Tuning a nanobody against a glyoxalase/bleomycin resistance protein/dioxygenase

The target is a glyoxalase/bleomycin resistance protein/dioxygenase, or possibly one domain of it: MVRQIAPLFFTVDIPRTLAYYKEKLGFECLGTWQDPPVYAIVARDRQVIHFRCAPPPTPNPDKYRDELLDAYLFVEDADALYAEYAAQGVEFTRGVANMPWHSREFVVKDCDGRLLAFGANL

The binder is a nanobody that starts as: QVQLQESGGGLVQAGGSLRLSCTYSGQSFLILSLGWFRQAPGKERETVATIATGIGDTQYADAVKGRFTISRDNAKDTVYLEMNSLKPEDTAVYYCASRDYTDEGTVKMNWGQGTQVTVSS

This is the structural model for those sequences.
């Protein structure tokens, strides 16, 4: 039985990433390792993301044109979360809208250019 | 809930070595780290070493850096503490622990019963 899945993202600046994820996206830090930190775990609503200190992969050149997502987060209320993130000054690459695949969703560009989609079933 | 059992404690001469083992079992939403802690008589329990259960990154108290090594064997659900160049001030009860993220969204520590390490002159 697979008990959980969580992305592991690379960043060259773990403290900056932790601050962004906490202040902008509402993810609390569950722990860091070493000083300065080389590994960290964050969570929101029991959804977990891991960060490791390493250069991120070179992105596909078409990442932003083709919206090549790094993660999709299934959420209960896309409008409420969109409003929360907008109030925090989050950068959106796509505003909240109904999609042809029966989802109400939006897309965030994070502090390192990752694309995170947040969607709820209509 | 996670349950932990230590072994490997004992009496050792200063400058010697000892290896502690801790087996863990049971369930948690996410075990964030495993670690070794110690408590000498009349003192507060202190962190010795921790290991992140994901990538295996480690962290050590300053007093043990370069002398102690924490490691994990995922196949045996076991965490180890290799203690080298032991000093009388390392004498304590050593506890294994897990730091868990629970189903309720909180962080909780689970503790073993402890194993005595005594370092004689």
């Amino acid at each position: 039985m697979v008990r959980q899945i969580a992305p592991l993202f690379f960043t060259v600046d773990i403290p900056r990433t932790l601050a962004y994820y906490k202040e902008k996206l509402g993810f609390e830090c569950l722990g860091t390792w070493q000083d300065p930190p080389v590994y960290a775990i964050v969570a929101r609503d029991r959804q977990v993301i891991h960060f490791r200190c390493a250069p991120p992969p070179t992105p596909n050149p078409d990442k932003y044109r083709d919206e090549l997502l790094d993660a999709y987060l299934f959420v209960e209320d896309a409008d409420a979360l969109y409003a929360e993130y907008a109030a925090q000054g989050v950068e959106f690459t796509r505003g909240v809208a109904n999609m042809p695949w029966h989802s109400r969703e939006f897309v965030v560009k994070d502090c390192d250019g990752r694309l995170l989609a947040f969607g709820a079933n209509l | 809930q996670v349950q932990l059992q230590e072994s490997g404690g004992g009496l050792v001469q200063a400058g010697g070595s000892l290896r502690l083992s801790c087996t863990y079992s049971g369930q948690s939403f996410l075990i964030l780290s495993l670690g070794w802690f110690r408590q000498a008589p009349g003192k507060e329990r202190e962190t010795v070493a921790t290991i992140a259960t994901g990538i295996g990154d480690t962290q050590y108290a300053d007093a043990v850096k370069g002398r102690f090594t924490i490691s994990r064997d995922n196949a045996k659900d076991t965490v180890y503490l290799e203690m080298n160049s032991l000093k009388p001030e390392d004498t304590a009860v050593y506890y294994c622990a897990s730091r868990d993220y629970t189903d309720e969204g909180t962080v909780k520590m689970n503790w073993g019963q402890g194993t005595q390490v005594t370092v004689s002159s």

The site spans target strands carrying Leu30, Trp33, Tyr39, Val48 and Arg52, and loops carrying Arg3, Asp45 and Arg46. Numbering is sequential along each chain, not by an antibody scheme, and from here on residues are the binder's unless marked as the target's. Every structure and change in binding is computed, not measured. Each trial is compared with the parent, the best design so far.

1. Problem: With G105E, is binding to the target tightened or loosened? Solution: Tightened, by the prediction. Gly105 in CDR3 only grazes target Arg46, whereas glutamate rests against target Asp45 and Arg46. The added contact seems to outweigh both the aspartate's like charge and a lost salt bridge between Asp57 and target Arg52. G105E is kept.

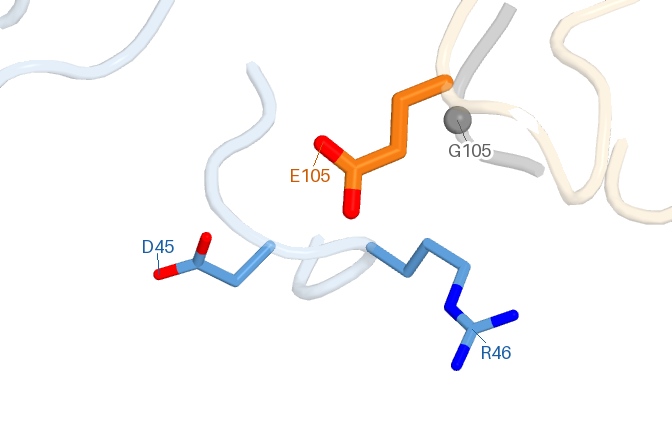
G105E is shown with the old side chain gray, the new one orange, and target Asp45 and Arg46 blue. Dashes in these pictures mark polar contacts in a single prediction; the text counts only contacts that most of the models share.

2. Problem: Does E105Y+V107Q weaken or strengthen binding? Solution: It greatly weakens predicted binding. The pair removes the acid beside target Arg46 and puts a polar amide where Val107 brushes target Leu30. Either could matter, but the variant has no reliable pose to inspect. The parent stays.

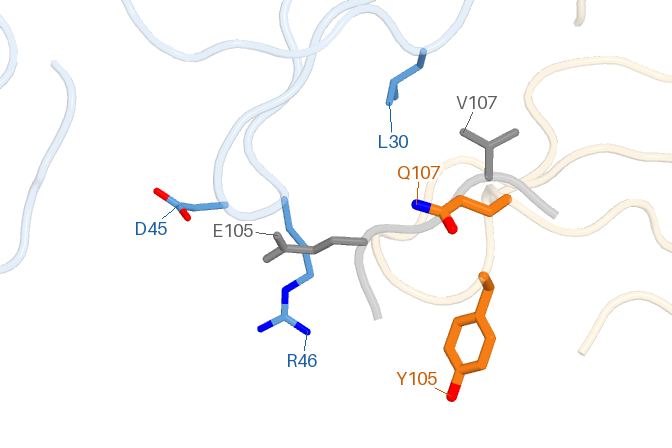
E105Y+V107Q is laid onto the parent's pose beside target Leu30, Asp45 and Arg46.

3. Problem: Is F29Y+D103Y likely to hurt the interaction? Solution: Yes, it is predicted to. In the parent, Phe29 lies against target Arg46, and the backbone of Asp103 hydrogen-bonds to the same arginine. The variant cannot be placed with confidence, so the cause is unclear. Both mutations are dropped.

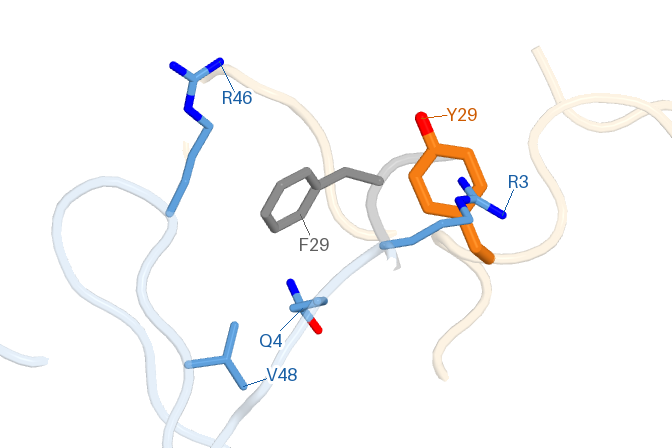
F29Y is overlaid on the parent's pose near target Arg3, Gln4, Arg46 and Val48.

4. Problem: Only variants that improve binding are worth keeping. Does F29Y alone qualify? Solution: It doesn't; predicted binding falls steeply. Tyrosine adds just a hydroxyl to the CDR1 ring beside target Arg46, yet no dependable pose emerges. The hydroxyl may be poorly accommodated in this parent, though no contacts are available to show it.

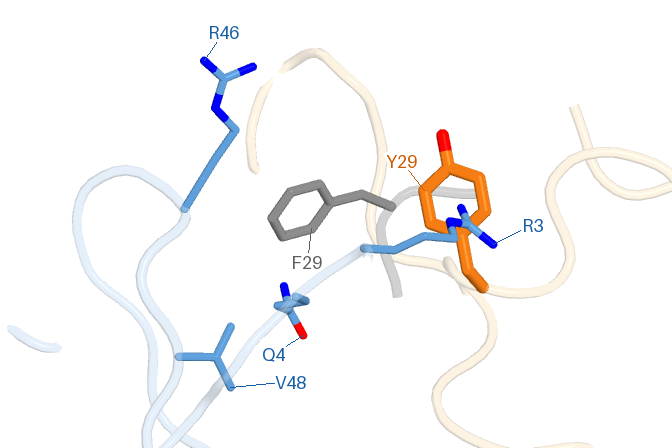
F29Y alone is laid onto the parent's pose near target Gln4, Arg46 and Val48.

5. Problem: Is R99L neutral as far as binding goes? Solution: No, it is predicted to be highly detrimental. Arg99 in CDR3 hydrogen-bonds to the backbone of target Leu30. A leucine side chain cannot make that bond, which may be why the variant finds no convincing placement.

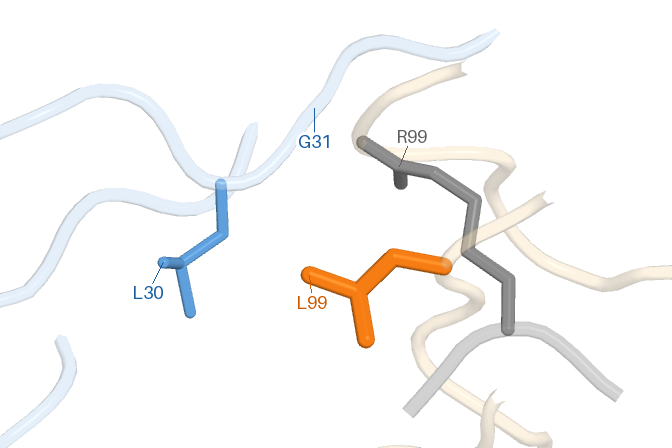
R99L is shown beside target Leu30 and Gly31.

6. Problem: With A52M+V107L, is binding tightened or loosened? Solution: Loosened, as modelled. Ala52 in CDR2 sits against target Trp33, while Val107 hardly reaches target Leu30. Both replacements are larger, so crowding is plausible, but the pose is uncertain and neither mutation can be singled out.

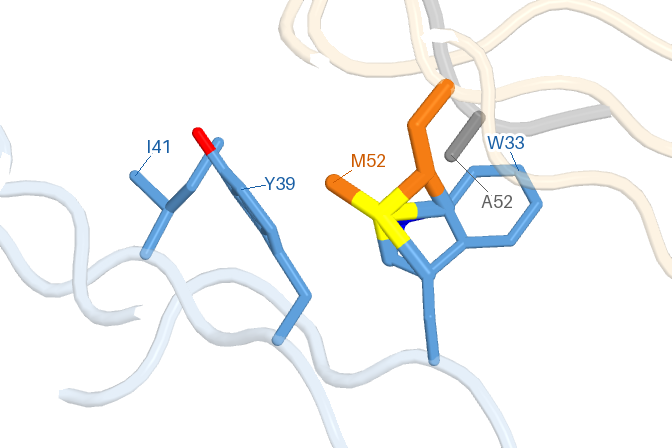
A52M is shown with target Trp33, Tyr39 and Ile41.

7. Problem: Does A52S+D57E weaken or strengthen binding? Solution: It strengthens predicted binding. Ser52 touches target Tyr39 as well as Trp33. Where Asp57 only skims the surface, the longer Glu57 lies across target Trp33, Gln34, Val38 and Tyr39. Glu57, Thr58 and Gln59 all gain hydrogen bonds with target Gln34, although Leu32 leaves target Trp33. Longer reach probably helps, but the credit belongs to the pair, and both are kept.

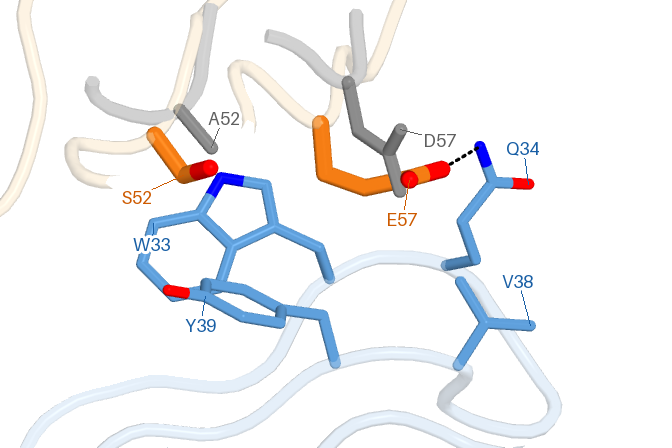
A52S+D57E is shown with target Trp33, Gln34, Val38 and Tyr39.

8. Problem: Is S52M likely to hurt the interaction? Solution: Yes, the computed interaction is weaker. Methionine meets target Trp33 and Tyr39 as serine does, but Glu57 loses contact with that tyrosine. The extra bulk seems to disturb a neighbour without finding new partners, and Ser52 stays.

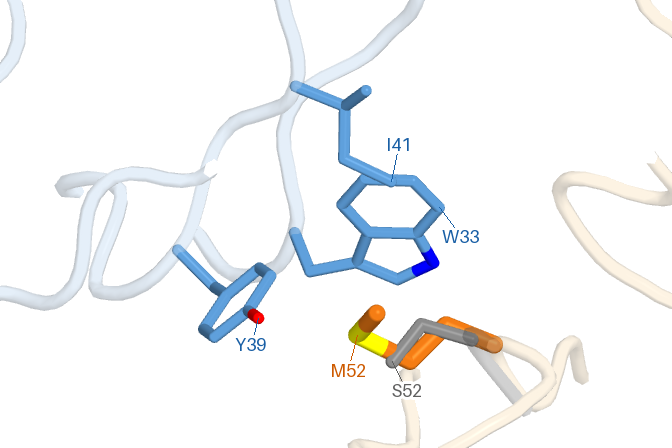
S52M is shown with target Trp33, Tyr39 and Ile41.

9. Problem: Does I55T qualify as an improvement? Solution: It doesn't; predicted binding drops sharply. Ile55 in CDR2 leans on target Tyr39 and Arg52, and with threonine the pose becomes unreliable. A hydroxyl may be a poor match for a spot that accepts a hydrocarbon side chain.

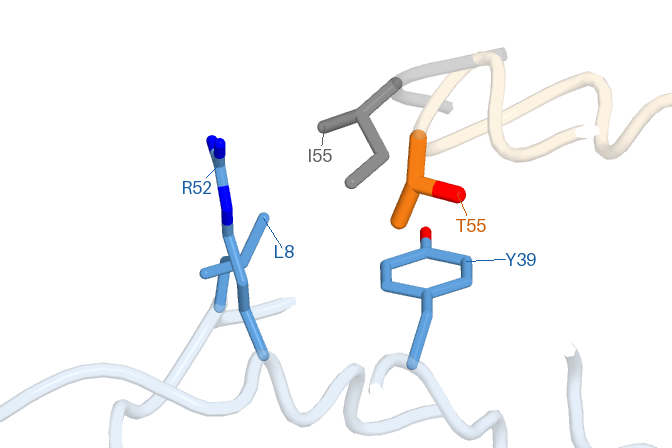
I55T is laid onto the parent's pose near target Leu8, Tyr39 and Arg52.

10. Problem: Is F29L+E105G a neutral change? Solution: No, it is predicted to be detrimental. Leu29 keeps phenylalanine's contact with target Arg46 but not with target Gln4, and Gly105 gives up the packing against target Asp45 and Arg46. Trial 1 suggests that losing glutamate explains at least part of the cost. The parent stands.

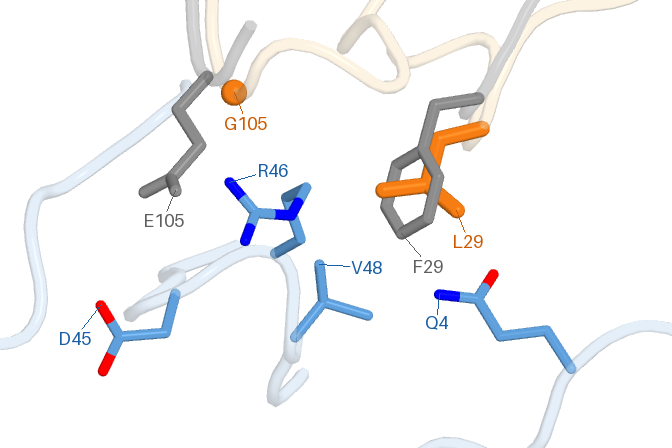
F29L+E105G is shown with target Gln4, Asp45, Arg46 and Val48.

11. Problem: With F29Y+L30H, is binding tightened or loosened? Solution: Tightened, according to the prediction. Tyr29 retains phenylalanine's packing and adds hydrogen bonds to target Gln4 and the backbone of target Arg46. His30 keeps leucine's contact with target Val48 and hydrogen-bonds to target Gln4 and His50. Elsewhere, Gln27 bonds to target Arg3 and Thr50 to target Trp33, while Glu57 loses its bond to target Gln34. Since F29Y alone fares badly in an earlier parent, histidine may be what suits this polar patch, but it is not tested separately. Both carry forward.

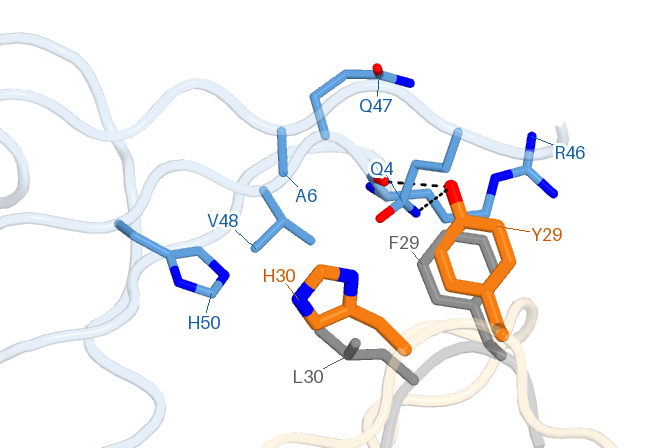
F29Y+L30H is shown with target Gln4, Arg46, Val48 and His50.

12. Problem: Does S52E+I55T weaken or strengthen binding? Solution: It severely weakens modelled binding, leaving no trustworthy pose. I55T is already costly alone, beside target Tyr39 and Arg52. A larger, charged residue against target Trp33 and Tyr39 may add to the harm, but its share is unknown.

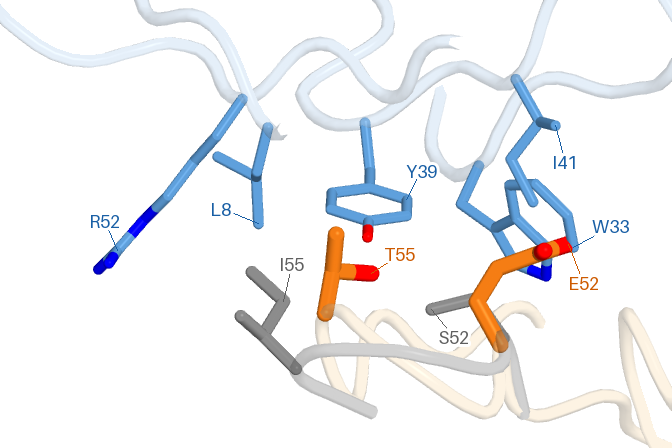
S52E+I55T is overlaid on the parent's pose near target Trp33, Tyr39 and Arg52.

13. Problem: Is H30Q+Y101W likely to hurt the interaction? Solution: Yes, it is predicted to hurt badly. Gln30 still touches target Val48 but lacks histidine's bonds to target Gln4 and His50. Trp101 remains on target Leu30 and Ala43, yet loses tyrosine's packing against target Arg46 and Val48 and its bond to that arginine's backbone. Both losses plausibly contribute, and neither mutation is kept.

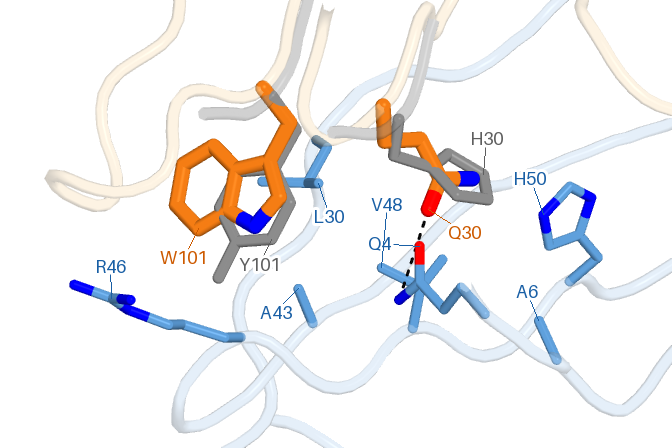
H30Q+Y101W is shown with target Gln4, Leu30, Ala43, Arg46, Val48 and His50.

14. Problem: If only gains in binding count, does R99Y qualify? Solution: It doesn't; computed binding goes far down, and the pose is uncertain. Tyrosine can donate a hydrogen bond, but its rigid ring probably cannot meet the backbone of target Leu30 as flexible arginine does.

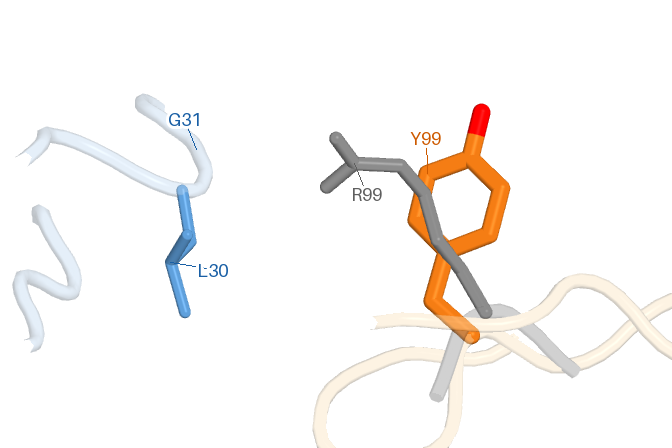
R99Y is laid onto the parent's pose beside target Leu30 and Gly31.

15. Problem: Is I55A+E57I neutral for binding? Solution: No, it is predicted to be beneficial. Ala55 still touches target Tyr39 and Arg52, and the backbones of Ala55 and Thr53 now hydrogen-bond to that tyrosine. Ile57 keeps glutamate's contacts with target Trp33 and Tyr39, trading target Val38 for Gln34. Alanine may let the loop settle closer while isoleucine offers the rings a nonpolar surface. The pair is kept.

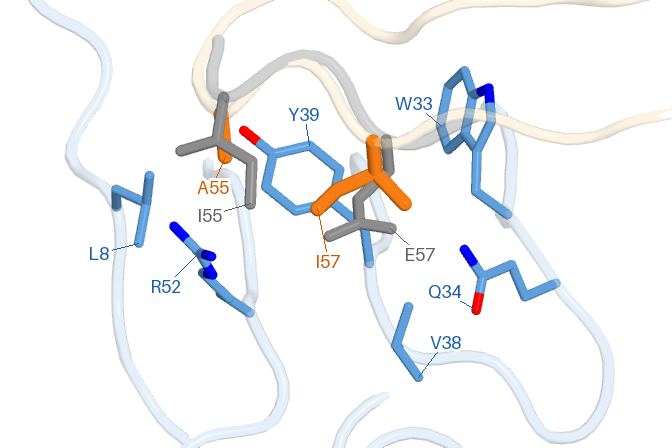
I55A+E57I is shown with target Trp33, Gln34, Val38, Tyr39 and Arg52.

16. Problem: With Y101R, is binding tightened or loosened? Solution: Greatly loosened, as modelled. Arginine retains target Leu30 and Ala43 but leaves target Arg46 and Val48, bonding instead to the backbone of target Asp45. Glu105 also loses the packing and salt bridge it makes with target Arg46 in the parent. Tyrosine apparently helps organize this corner, and it stays.

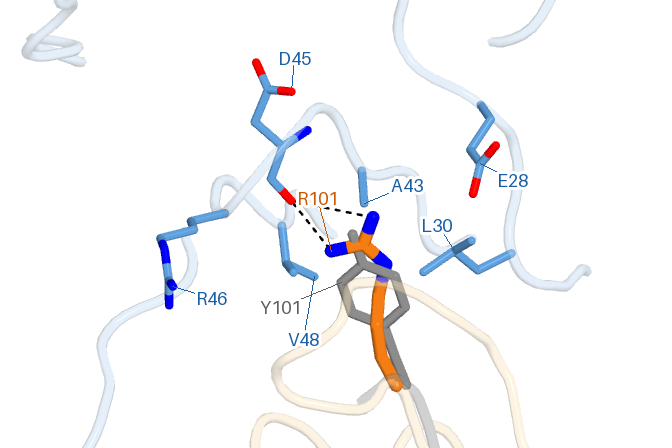
Y101R is shown with target Leu30, Ala43, Asp45, Arg46 and Val48.

17. Problem: Does Y29L weaken or strengthen binding? Solution: Neither; predicted binding is about steady. Leucine still rests on target Arg46 but loses Tyr29's hydrogen bonds and its contact with target Gln4. The Glu105 salt bridge also goes, while Gln27 gains packing against target Arg3. The contacts do not explain why the losses cost so little. The parent keeps Tyr29.

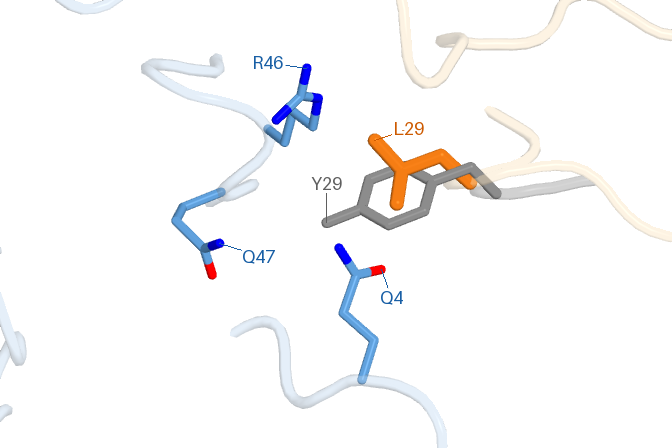
Y29L is shown with target Gln4, Arg46 and Gln47.

18. Problem: Is H30L+I57D likely to hurt the interaction? Solution: Yes, a large loss is predicted, with no credible pose. Leucine cannot make histidine's bonds to target Gln4 and His50, and aspartate puts a short, charged group where isoleucine covers target Trp33 and Tyr39. Either could be responsible, and both are dropped.

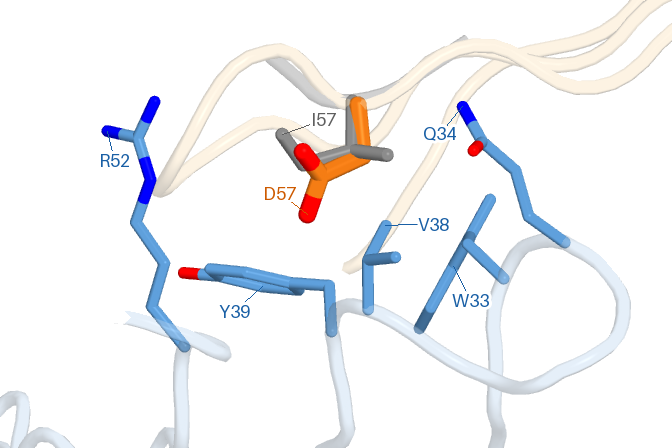
I57D is overlaid on the parent's pose near target Trp33, Gln34, Tyr39 and Arg52.

The best design comes from trial 15 and carries F29Y+L30H+A52S+I55A+D57I+G105E. It is predicted to bind far better than the start, with moderate confidence in the modelled interface. Its sequence is: QVQLQESGGGLVQAGGSLRLSCTYSGQSYHILSLGWFRQAPGKERETVATISTGAGITQYADAVKGRFTISRDNAKDTVYLEMNSLKPEDTAVYYCASRDYTDEETVKMNWGQGTQVTVSS

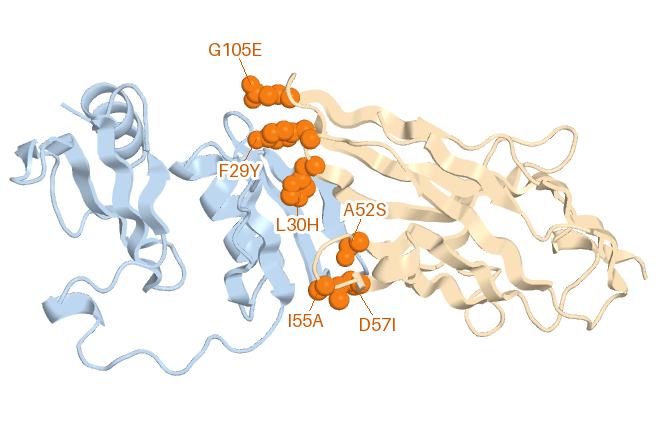
The final complex shows the target in pale blue, the binder in pale orange, and side chains that differ from the start as orange spheres.

In CDR3, the predictions favor Arg99 for reaching the backbone of target Leu30, Tyr101 for spanning target Leu30, Ala43, Arg46 and Val48, and Glu105 beside target Arg46. In CDR2, they favor small residues at 52 and 55 with a nonpolar Ile57, gathered around target Trp33 and Tyr39. In CDR1, they favor His30 bonding to target Gln4 and His50, and alongside it either tyrosine or leucine serves at 29. The choices at 30 and 57 rest on paired mutations and are less certain.

The predictions disfavor leucine or tyrosine at 99, arginine at 101, methionine at 52 and threonine at 55. They also favor judging a mutation in context, since F29Y is costly alone in one parent and part of a gain in another.